Researcher: What surface does this nanobody cover on its target, a HigA family addiction module antidote protein from Acidobacteriota?

Target: MVMQEGNIQRRVRPTHPGAVLRHMLEELTTDERDQFATLTPKELAKRLGVPARAINELIHERRAMTADMAIRLSRVFKTTPDIWMNLQKAVDLWDAAQANKNQYAKLRPIAA

Starting nanobody: EVQLVESGGGLVQAGGSLRLSCAASGFTLSRYYSTWYRQAPGKEREWVAAILIGGIEVYADSVKGRFTISRDNSKNTVYLQMNSLKPEDTAVYYCNVSNFRYAPSAPSYWGQGTQVTVSS

The predicted pose of the binder on its target:
């Protein structure tokens, strides 16, 4: 991506962690059978000890990734919670910047 | 018959660059979550970067903006391009691949590790 296209991409909302989780649940199946069962949102919720609504809202980006959910997901998927929290941080900063652009523009540095 | 082979490590001066490779055989990387970890002597293994099934890249704060993870499906290989290297990046770097479907003893695959040493 050249610098000109980079400016265009910076206007796109960062990927929500729920979308990432949705993609992970939609893993592709090949003709060489994967020995692992595909996880449904309902089955994942059961393994995480959370209501199915929590997973459904998360994967449809209606619910934020919390630290609690990040830890639960990391135990099940053997990842670190940082993966999930960094994705949510990027979305939160972008959403706030879009929603409050004029208010933030008025703020001045203390040391300036 | 699953194998992961890391390569590309070495000695480099601070500010320099290295490209690590993790070549997979026996399975198709695009169906899996690929992660780079690193471990310095006497420290716990630390997550560095991940590339997810949809091609989404996630980075640790300490490397964001300096490291780039990528995947070449035609070569079944994951890369870690490391730029602006610092002595603090000195570690053994490990590639890990998992499909996230099975825990706790989920078959995840690790390479042997490749040493990166950054001199000041």
């Amino acid at each position: 991506m050249v610098m000109q296209e980079g400016n265009i991409q910076r206007r796109v909302r960062p990927t929500h962690p729920g979308a990432v989780l949705r993609h992970m649940l939609e893993e592709l199946t090949t003709d060489e059978r994967d020995q692992f069962a595909t996880l449904t949102p309902k089955e994942l919720a059961k393994r995480l000890g959370v209501p199915a609504r929590a997973i459904n809202e998360l994967i449809h980006e209606r619910r934020a990734m919390t630290a609690d959910m990040a830890i639960r997901l990391s135990r099940v998927f053997k990842t670190t919670p940082d993966i999930w929290m960094n994705l949510q941080k990027a979305v939160d900063l972008w959403d706030a910047a879009q929603a409050n652009k004029n208010q933030y523009a008025k703020l001045r540095p203390i040391a300036a | 018959e699953v194998q992961l082979v890391e390569s590309g490590g070495g000695l480099v001066q601070a500010g320099g660059s290295l490209r690590l490779s993790c070549a997979a055989s026996g399975f198709t990387l695009s169906r899996y979550y690929s992660t780079w970890y690193r471990q310095a002597p006497g420290k716990e293994r630390e997550w560095v970067a991940a590339i997810l099934i949809g091609g989404i890249e996630v980075y640790a704060d300490s490397v964001k903006g300096r490291f780039t993870i990528s995947r070449d499906n035609s070569k079944n290989t994951v890369y870690l391009q490391m730029n602006s290297l610092k002595p603090e990046d000195t570690a053994v770097y490990y590639c890990n691949v998992s499909n996230f479907r099975y825990a706790p003893s989920a078959p995840s695959y690790w390479g042997q590790g490749t040493q990166v040493t950054v001199s000041s």

Modeller: A largely nonpolar helical patch, including target Val20, Met24, Phe77, Ile83 and Leu87, bordered by loops and charged residues. Numbering is sequential along each chain, not by an antibody scheme. Structures and outcomes alike are computed, not measured, each effect reflecting a model's assessment of the interface.

Researcher: The first round is Ala103Ile + Ala106Ile, in the binder's CDR3. The alanines graze target Val76 and Lys78. Harmful or helpful?

Modeller: Neither; predicted roughly neutral. The pose shifts and neither isoleucine finds a lasting partner, so the added bulk seems unused. The start remains the working design.

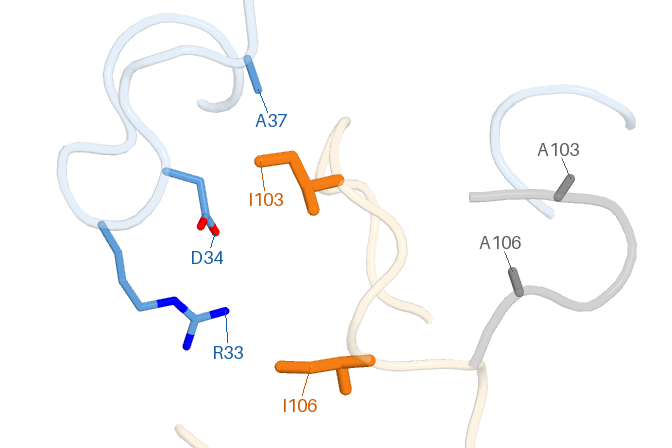
Ala103Ile + Ala106Ile near target Arg33, Asp34 and Ala37, the old binder overlaid on the new pose, with old side chains gray, new orange and target residues blue. In every panel, a dashed line is a polar contact in that particular model; the discussion ignores those that don't recur across predictions.

Researcher: Your verdict on Ala103Ile + Ser108Asp? Ala103 grazes target Val76, while Ser108, also in CDR3, has no steady partner.

Modeller: Neither help nor hindrance, by prediction. Ile103 rests against Val76, apparently adding little, and Asp108 stays unpaired. Both are dropped.

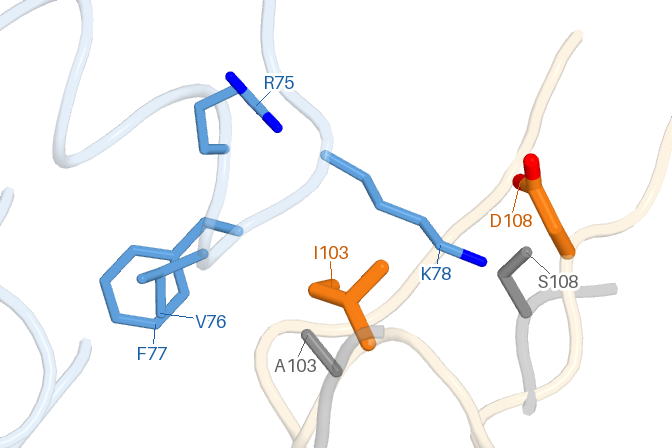
Ala103Ile + Ser108Asp near target Val76 and Lys78.

Researcher: Is Tyr59Asn + Ser105Tyr + Ala106Phe favourable? In CDR2, Tyr59 has a backbone hydrogen bond to target Asn86; the CDR3 pair brush target Lys78.

Modeller: No, predicted unfavourable, and discarded. There is no reliable pose, so contacts cannot explain the loss.

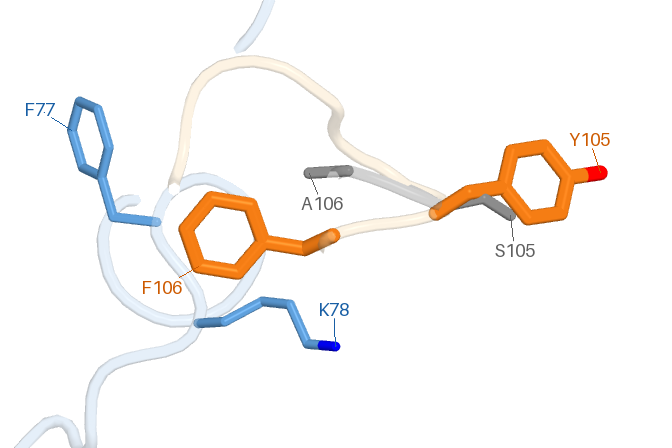
Ser105Tyr + Ala106Phe near target Phe77 and Lys78.

Researcher: In CDR3, Ser98 has no steady partner, Asn99 lies against target Phe36, and Phe100 against Met24, Phe77 and Thr79. Does Ser98Ile + Asn99Lys + Phe100Trp harm or help?

Modeller: It is predicted to help, and becomes the working design. Trp100 keeps the old partners and adds target Leu28 and Trp84, plausibly filling the hydrophobic patch more fully. Ile98 meets target Lys78, which also gains a hydrogen bond to binder Ala106's backbone. Lys99 forms a salt bridge with target Asp31, though near the like-charged Arg33. The credit cannot be divided.

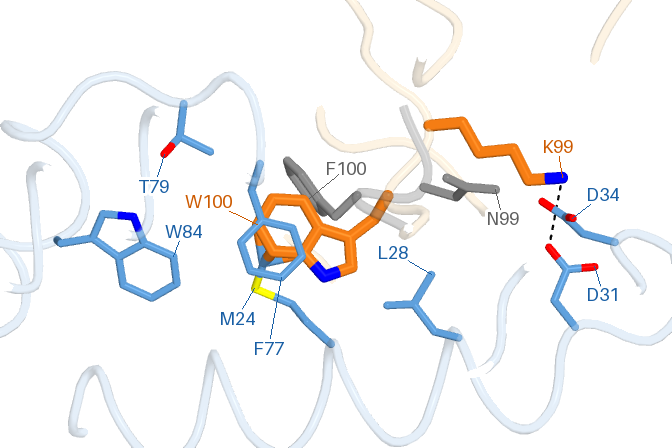
Asn99Lys + Phe100Trp with target Met24, Leu28, Asp31, Phe77 and Trp84.

Researcher: How do you judge Val58Leu + Lys99Gln? Val58, in CDR2, touches target Ile83 and Leu87, and Lys99 has that salt bridge.

Modeller: A large predicted hindrance, with no trustworthy pose, so neither stays. Leucine might crowd the helix, or the lost charge might matter.

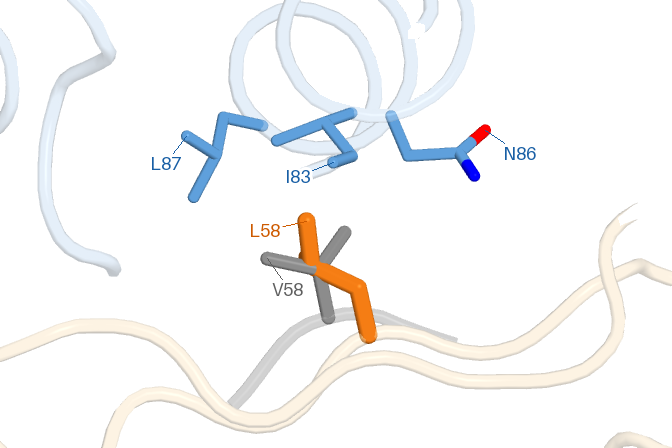
Val58Leu by target Ile83, Asn86 and Leu87.

Researcher: Would Ile53Ala + Gly54Arg + Tyr102Ala be favourable? In CDR2, Ile53 touches target Glu27 and Gly54 has no steady partner; in CDR3, Tyr102 lies against target Leu39 and Arg47.

Modeller: Yes, predicted favourable, and all three are kept. Ala53 settles against target His23 and Met24. Arg54 stacks against and hydrogen-bonds to His23, pairs with Glu26 and makes a backbone hydrogen bond to Glu27. Ala102 touches target Ala37 and Leu39, with a backbone bond to Arg47, while binder Tyr33 moves from target Thr79 to Met24. Smaller side chains may allow a closer approach, with arginine complementing the helix's acidic edge.

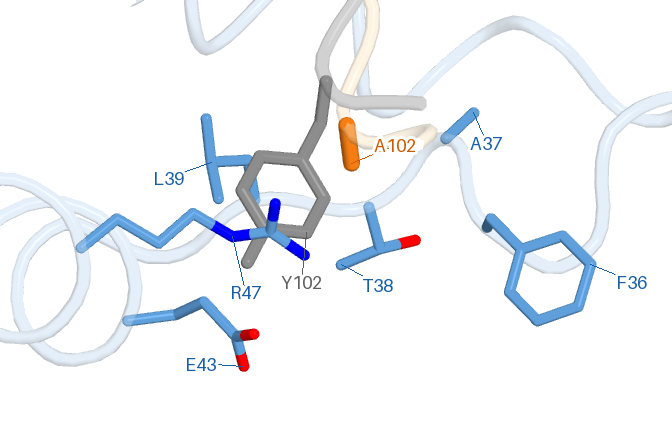
Tyr102Ala near target Ala37, Leu39 and Arg47.

Researcher: Is Trp100Ile + Ala103Ile + Pro104Asn harmful or helpful? Trp100 now sits against target Met24 and Phe77, Ala103 skims Phe36 and Arg47, and Pro104 has no steady partner.

Modeller: Very harmful in the prediction, and rejected. Ile100 touches target Leu28 and Phe77, Ile103 meets Phe36, and Asn104 finds nothing. Binder Ala53 and Ile56 lose contacts along the helix bearing target Met24. Removing proline may loosen CDR3, though that is not isolated.

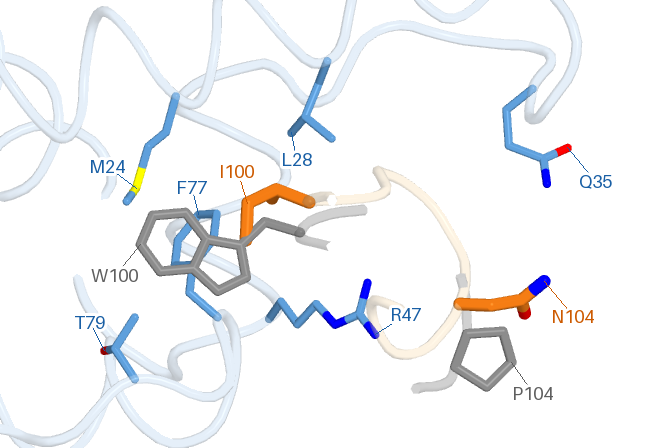
Trp100Ile + Pro104Asn with target Met24, Leu28, Arg47 and Phe77.

Researcher: What about Tyr33Ile + Ala102Asn + Ser105Asn? Tyr33, in CDR1, leans on target Met24 and Glu27 and hydrogen-bonds to the latter. Ala102 touches target Ala37, Leu39 and Arg47; Ser105 grazes Lys78.

Modeller: A major hindrance, as modelled, so it is dropped. The pose shifts: Ile33 retains only Met24, Asn102 moves to target Phe36, and Asn105 is unpaired. Isoleucine cannot replace tyrosine's hydrogen bond, which may contribute.

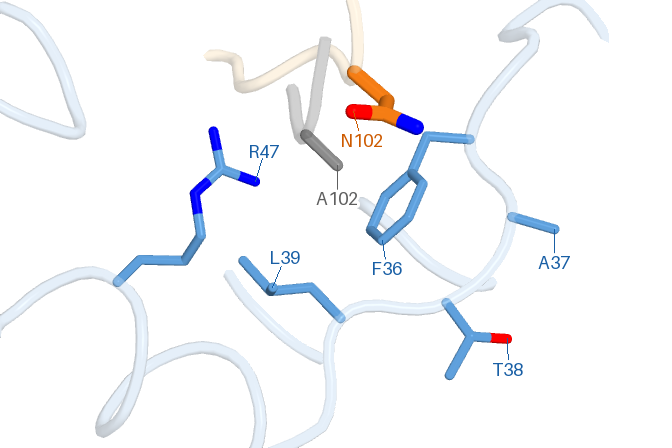
Ala102Asn near target Phe36, Ala37, Leu39 and Arg47.

Researcher: Is Tyr59Met + Ser105Gly + Ala106Asp a favourable change? Tyr59 and Ala106 bond through their backbones to target Asn86 and Lys78, and Ser105 brushes Lys78.

Modeller: Predicted neutral, so the working design stands. Gly105 has no steady contact, but both backbone bonds survive, probably because they need no particular side chain.

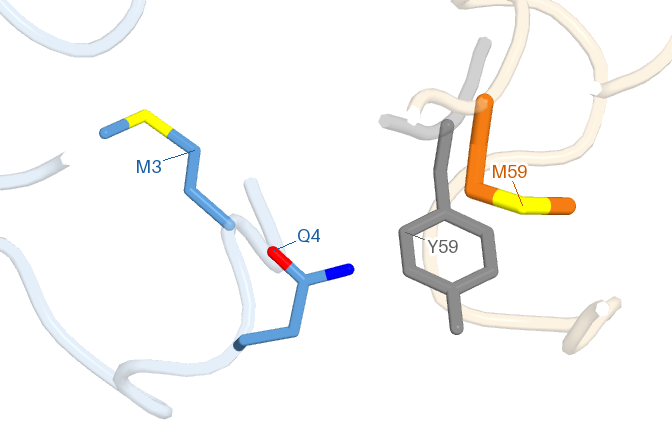
Tyr59Met near target Met3 and Gln4.

Researcher: Does Tyr33Ile + Tyr59Phe hurt or help? The first tyrosine contacts target Met24 and Glu27, the second Asn86.

Modeller: It is predicted to hurt badly, leaves no dependable pose, and is discarded. Since position 59 has accepted methionine, losing Tyr33 is the likelier cause.

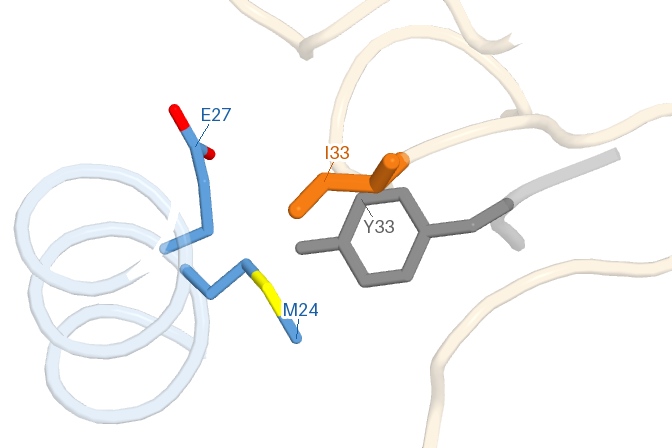
Tyr33Ile by target Met24 and Glu27.

Researcher: Your verdict on Arg31Trp + Tyr33Phe + Ile98Val? In CDR1, binder Arg31 forms a salt bridge with target Asp31, and Tyr33 holds Met24 and Glu27. Ile98 rests on target Lys78.

Modeller: A severe predicted hindrance; none is kept. Trp31 lies against target Arg33 without a salt bridge, Phe33 moves to target Thr79, and Val98 only skims Lys78. Binder Ala53 leaves His23 and Met24. Tyrosine's hydroxyl may help position the ring, but the lost charge could matter too.

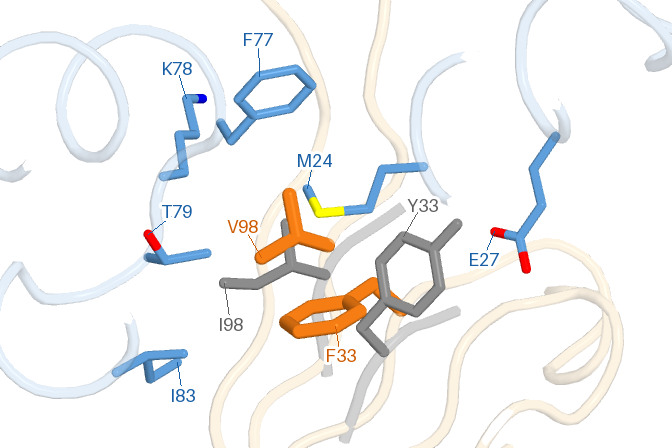
Tyr33Phe + Ile98Val with target Met24, Glu27, Lys78 and Thr79.

Researcher: Would you call Ala106Ile + Ser108Asp favourable? Ala106 has its backbone bond to target Lys78, which Ser108 just brushes.

Modeller: Yes, favourable by prediction, giving a new working design. Asp108 forms a salt bridge with Lys78, while Ile106 has no steady contact. Binder Ile98 moves to target Thr79, and Lys99's salt bridge and Ala102's backbone bond disappear. The new charge pair plausibly outweighs those losses. Each mutation appeared earlier in a neutral round, where Asp108 was unpaired, so context seems important.

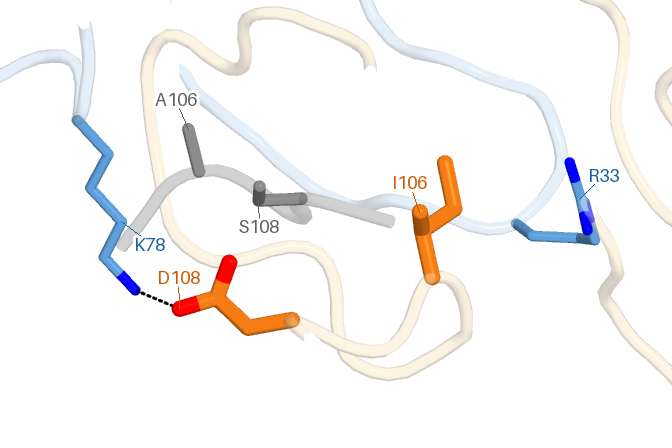
Ala106Ile + Ser108Asp near target Arg33 and Lys78, the old binder overlaid on the new pose.

Researcher: Is Arg31Asn + Arg101Trp + Asp108Trp harmful or helpful? Binder Arg31 now pairs with target Glu32, Arg101 in CDR3 grazes target Leu28, Asp31 and Asp34, and Asp108 pairs with Lys78.

Modeller: Strongly harmful, the model predicts, and rejected. No convincing pose emerges, but removing three charges that face opposite charges is a plausible cause.

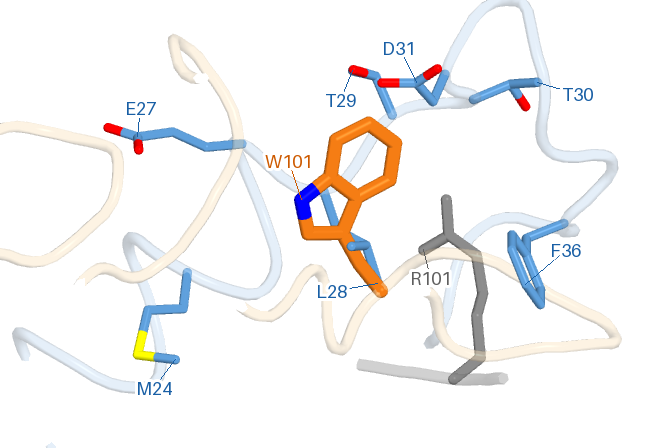
Arg101Trp near target Leu28, Asp31 and Phe36, the variant overlaid on the earlier design's pose.

Researcher: How do you rate Tyr33Val + Ala53Gln + Asp108Ala? Tyr33 contacts target Met24 and Glu27, Ala53 touches His23 and Met24, and Asp108 holds Lys78.

Modeller: A large predicted hindrance, without a reliable pose, so it is dropped. Two polar anchors are removed, and glutamine may be too big for alanine's place.

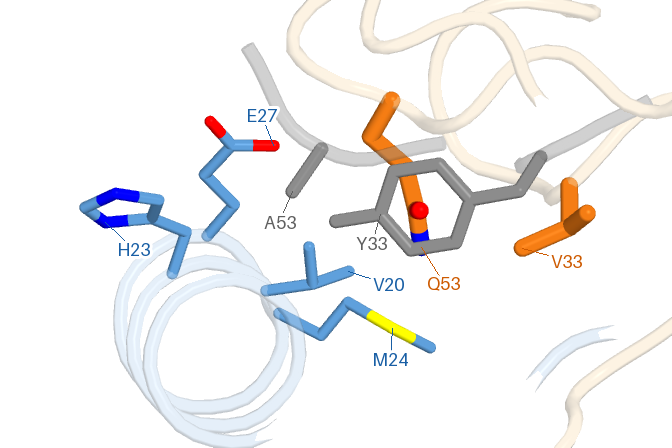
Tyr33Val + Ala53Gln by target His23, Met24 and Glu27, the variant overlaid on the earlier design's pose.

Researcher: Is Tyr33Ile + Ile56Val + Trp100Ile favourable? Tyr33 holds target Met24 and Glu27; Ile56, in CDR2, touches Thr15 and Val20; Trp100 spans Leu21, Met24, Leu28, Leu39 and Phe77.

Modeller: No, predicted very unfavourable, and discarded. Ile33 touches target His23 and Met24 but loses Glu27, Val56 scarcely reaches Thr15, and Ile100 keeps only Leu39 and Phe77. Binder Tyr59's bond to Asn86 also goes. Shrinking three side chains together probably leaves the interface underfilled.

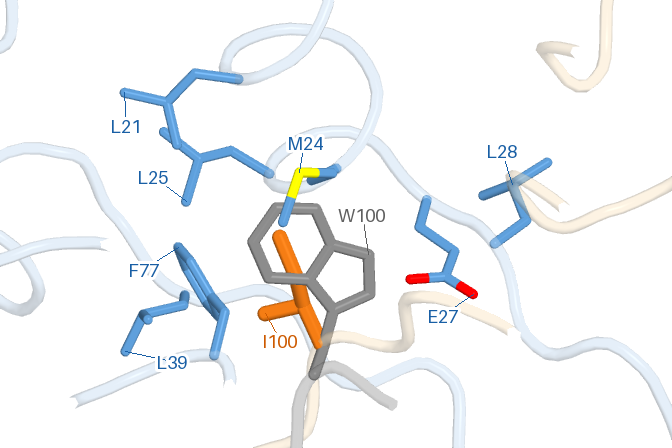
Trp100Ile with target Leu21, Met24, Leu28, Leu39 and Phe77.

Researcher: Does Ser34Pro + Trp100Ile + Ala103Ile harm or help? Binder Ser34, in CDR1, has no steady partner, Trp100 covers that hydrophobic patch, and Ala103 skims target Phe36.

Modeller: It is predicted to help, and becomes the working design. Ile100 contacts target Met24, Leu28 and Phe77, and Ile103 meets Phe36. Binder Leu52 gains Met24 and Leu87, and Lys99 bonds backbone to backbone with Phe77, though Ile56 loses Val20. Pro34 has no steady contact but might shape CDR1. Both isoleucines also appeared in a losing round with Pro104Asn, so their value seems to depend on the surrounding loops.

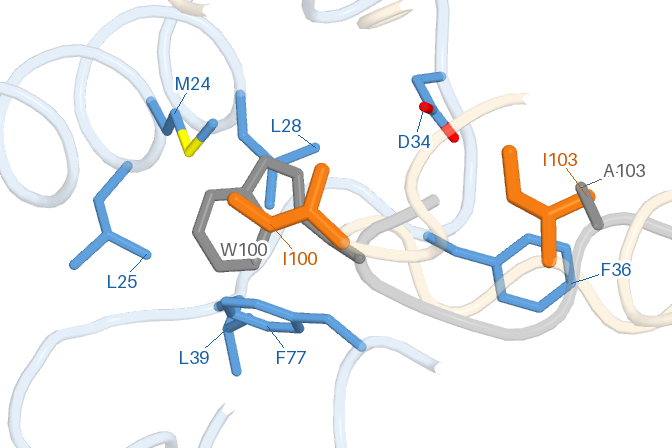
Trp100Ile + Ala103Ile with target Met24, Leu28, Phe36 and Phe77.

Researcher: Your verdict on Tyr33Asn + Ala53Leu + Pro107Leu? Tyr33 holds target Met24 and Glu27, Ala53 touches His23 and Met24, and Pro107, in CDR3, has no steady partner.

Modeller: A major predicted hindrance, with no credible pose, so none stays. Asparagine may be too short to replace tyrosine, and leucine may crowd the helix.

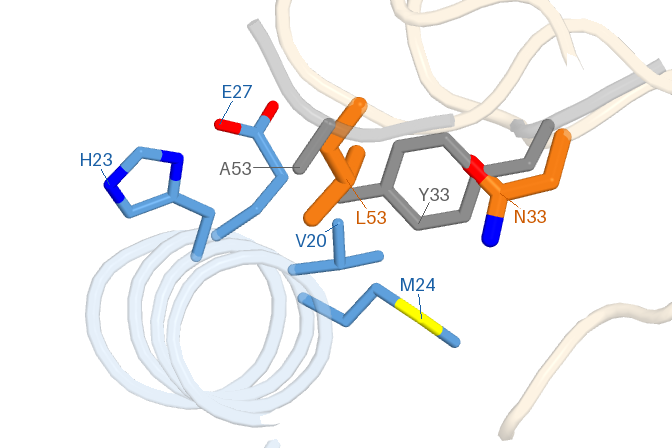
Tyr33Asn + Ala53Leu by target His23, Met24 and Glu27, the variant overlaid on the earlier design's pose.

Researcher: Which design is best overall?

Modeller: The one from the Ser34Pro + Trp100Ile + Ala103Ile round. It is predicted to be far better than the start, with a confidently modelled interface.

Final nanobody: EVQLVESGGGLVQAGGSLRLSCAASGFTLSRYYPTWYRQAPGKEREWVAAILARGIEVYADSVKGRFTISRDNSKNTVYLQMNSLKPEDTAVYYCNVIKIRAIPSIPDYWGQGTQVTVSS

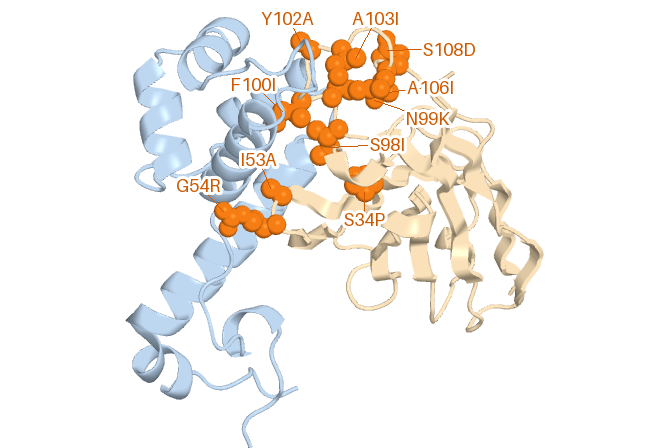
The whole final complex, target pale blue and binder pale orange, with side chains that differ from the start as orange spheres.

Researcher: What does this target want from a binder?

Modeller: The predictions favor a hydrophobic centre. Binder Leu52 and Val58 cover the patch around target Leu87, with framework Trp47 on Ile83. Position 100 suits a nonpolar side chain against target Met24, Leu28 and Phe77, either tryptophan or, in a suitable setting, isoleucine. Beside target His23, they favor small Ala53 followed by Arg54. Binder Tyr33 offers both a ring for Met24 and a hydroxyl for Glu27; every variant replacing it fares far worse, although none changes it alone.

At the rim, they favor complementary charges: binder Arg31 and Arg101 toward target Asp31 and, for Arg101, Asp34; binder Asp61 toward Lys89; and Asp108 toward Lys78. They argue against replacing Tyr33, enlarging position 53, stripping those charges or removing the CDR3 prolines, though each warning rests on combined mutations, and Asp61 itself is never varied.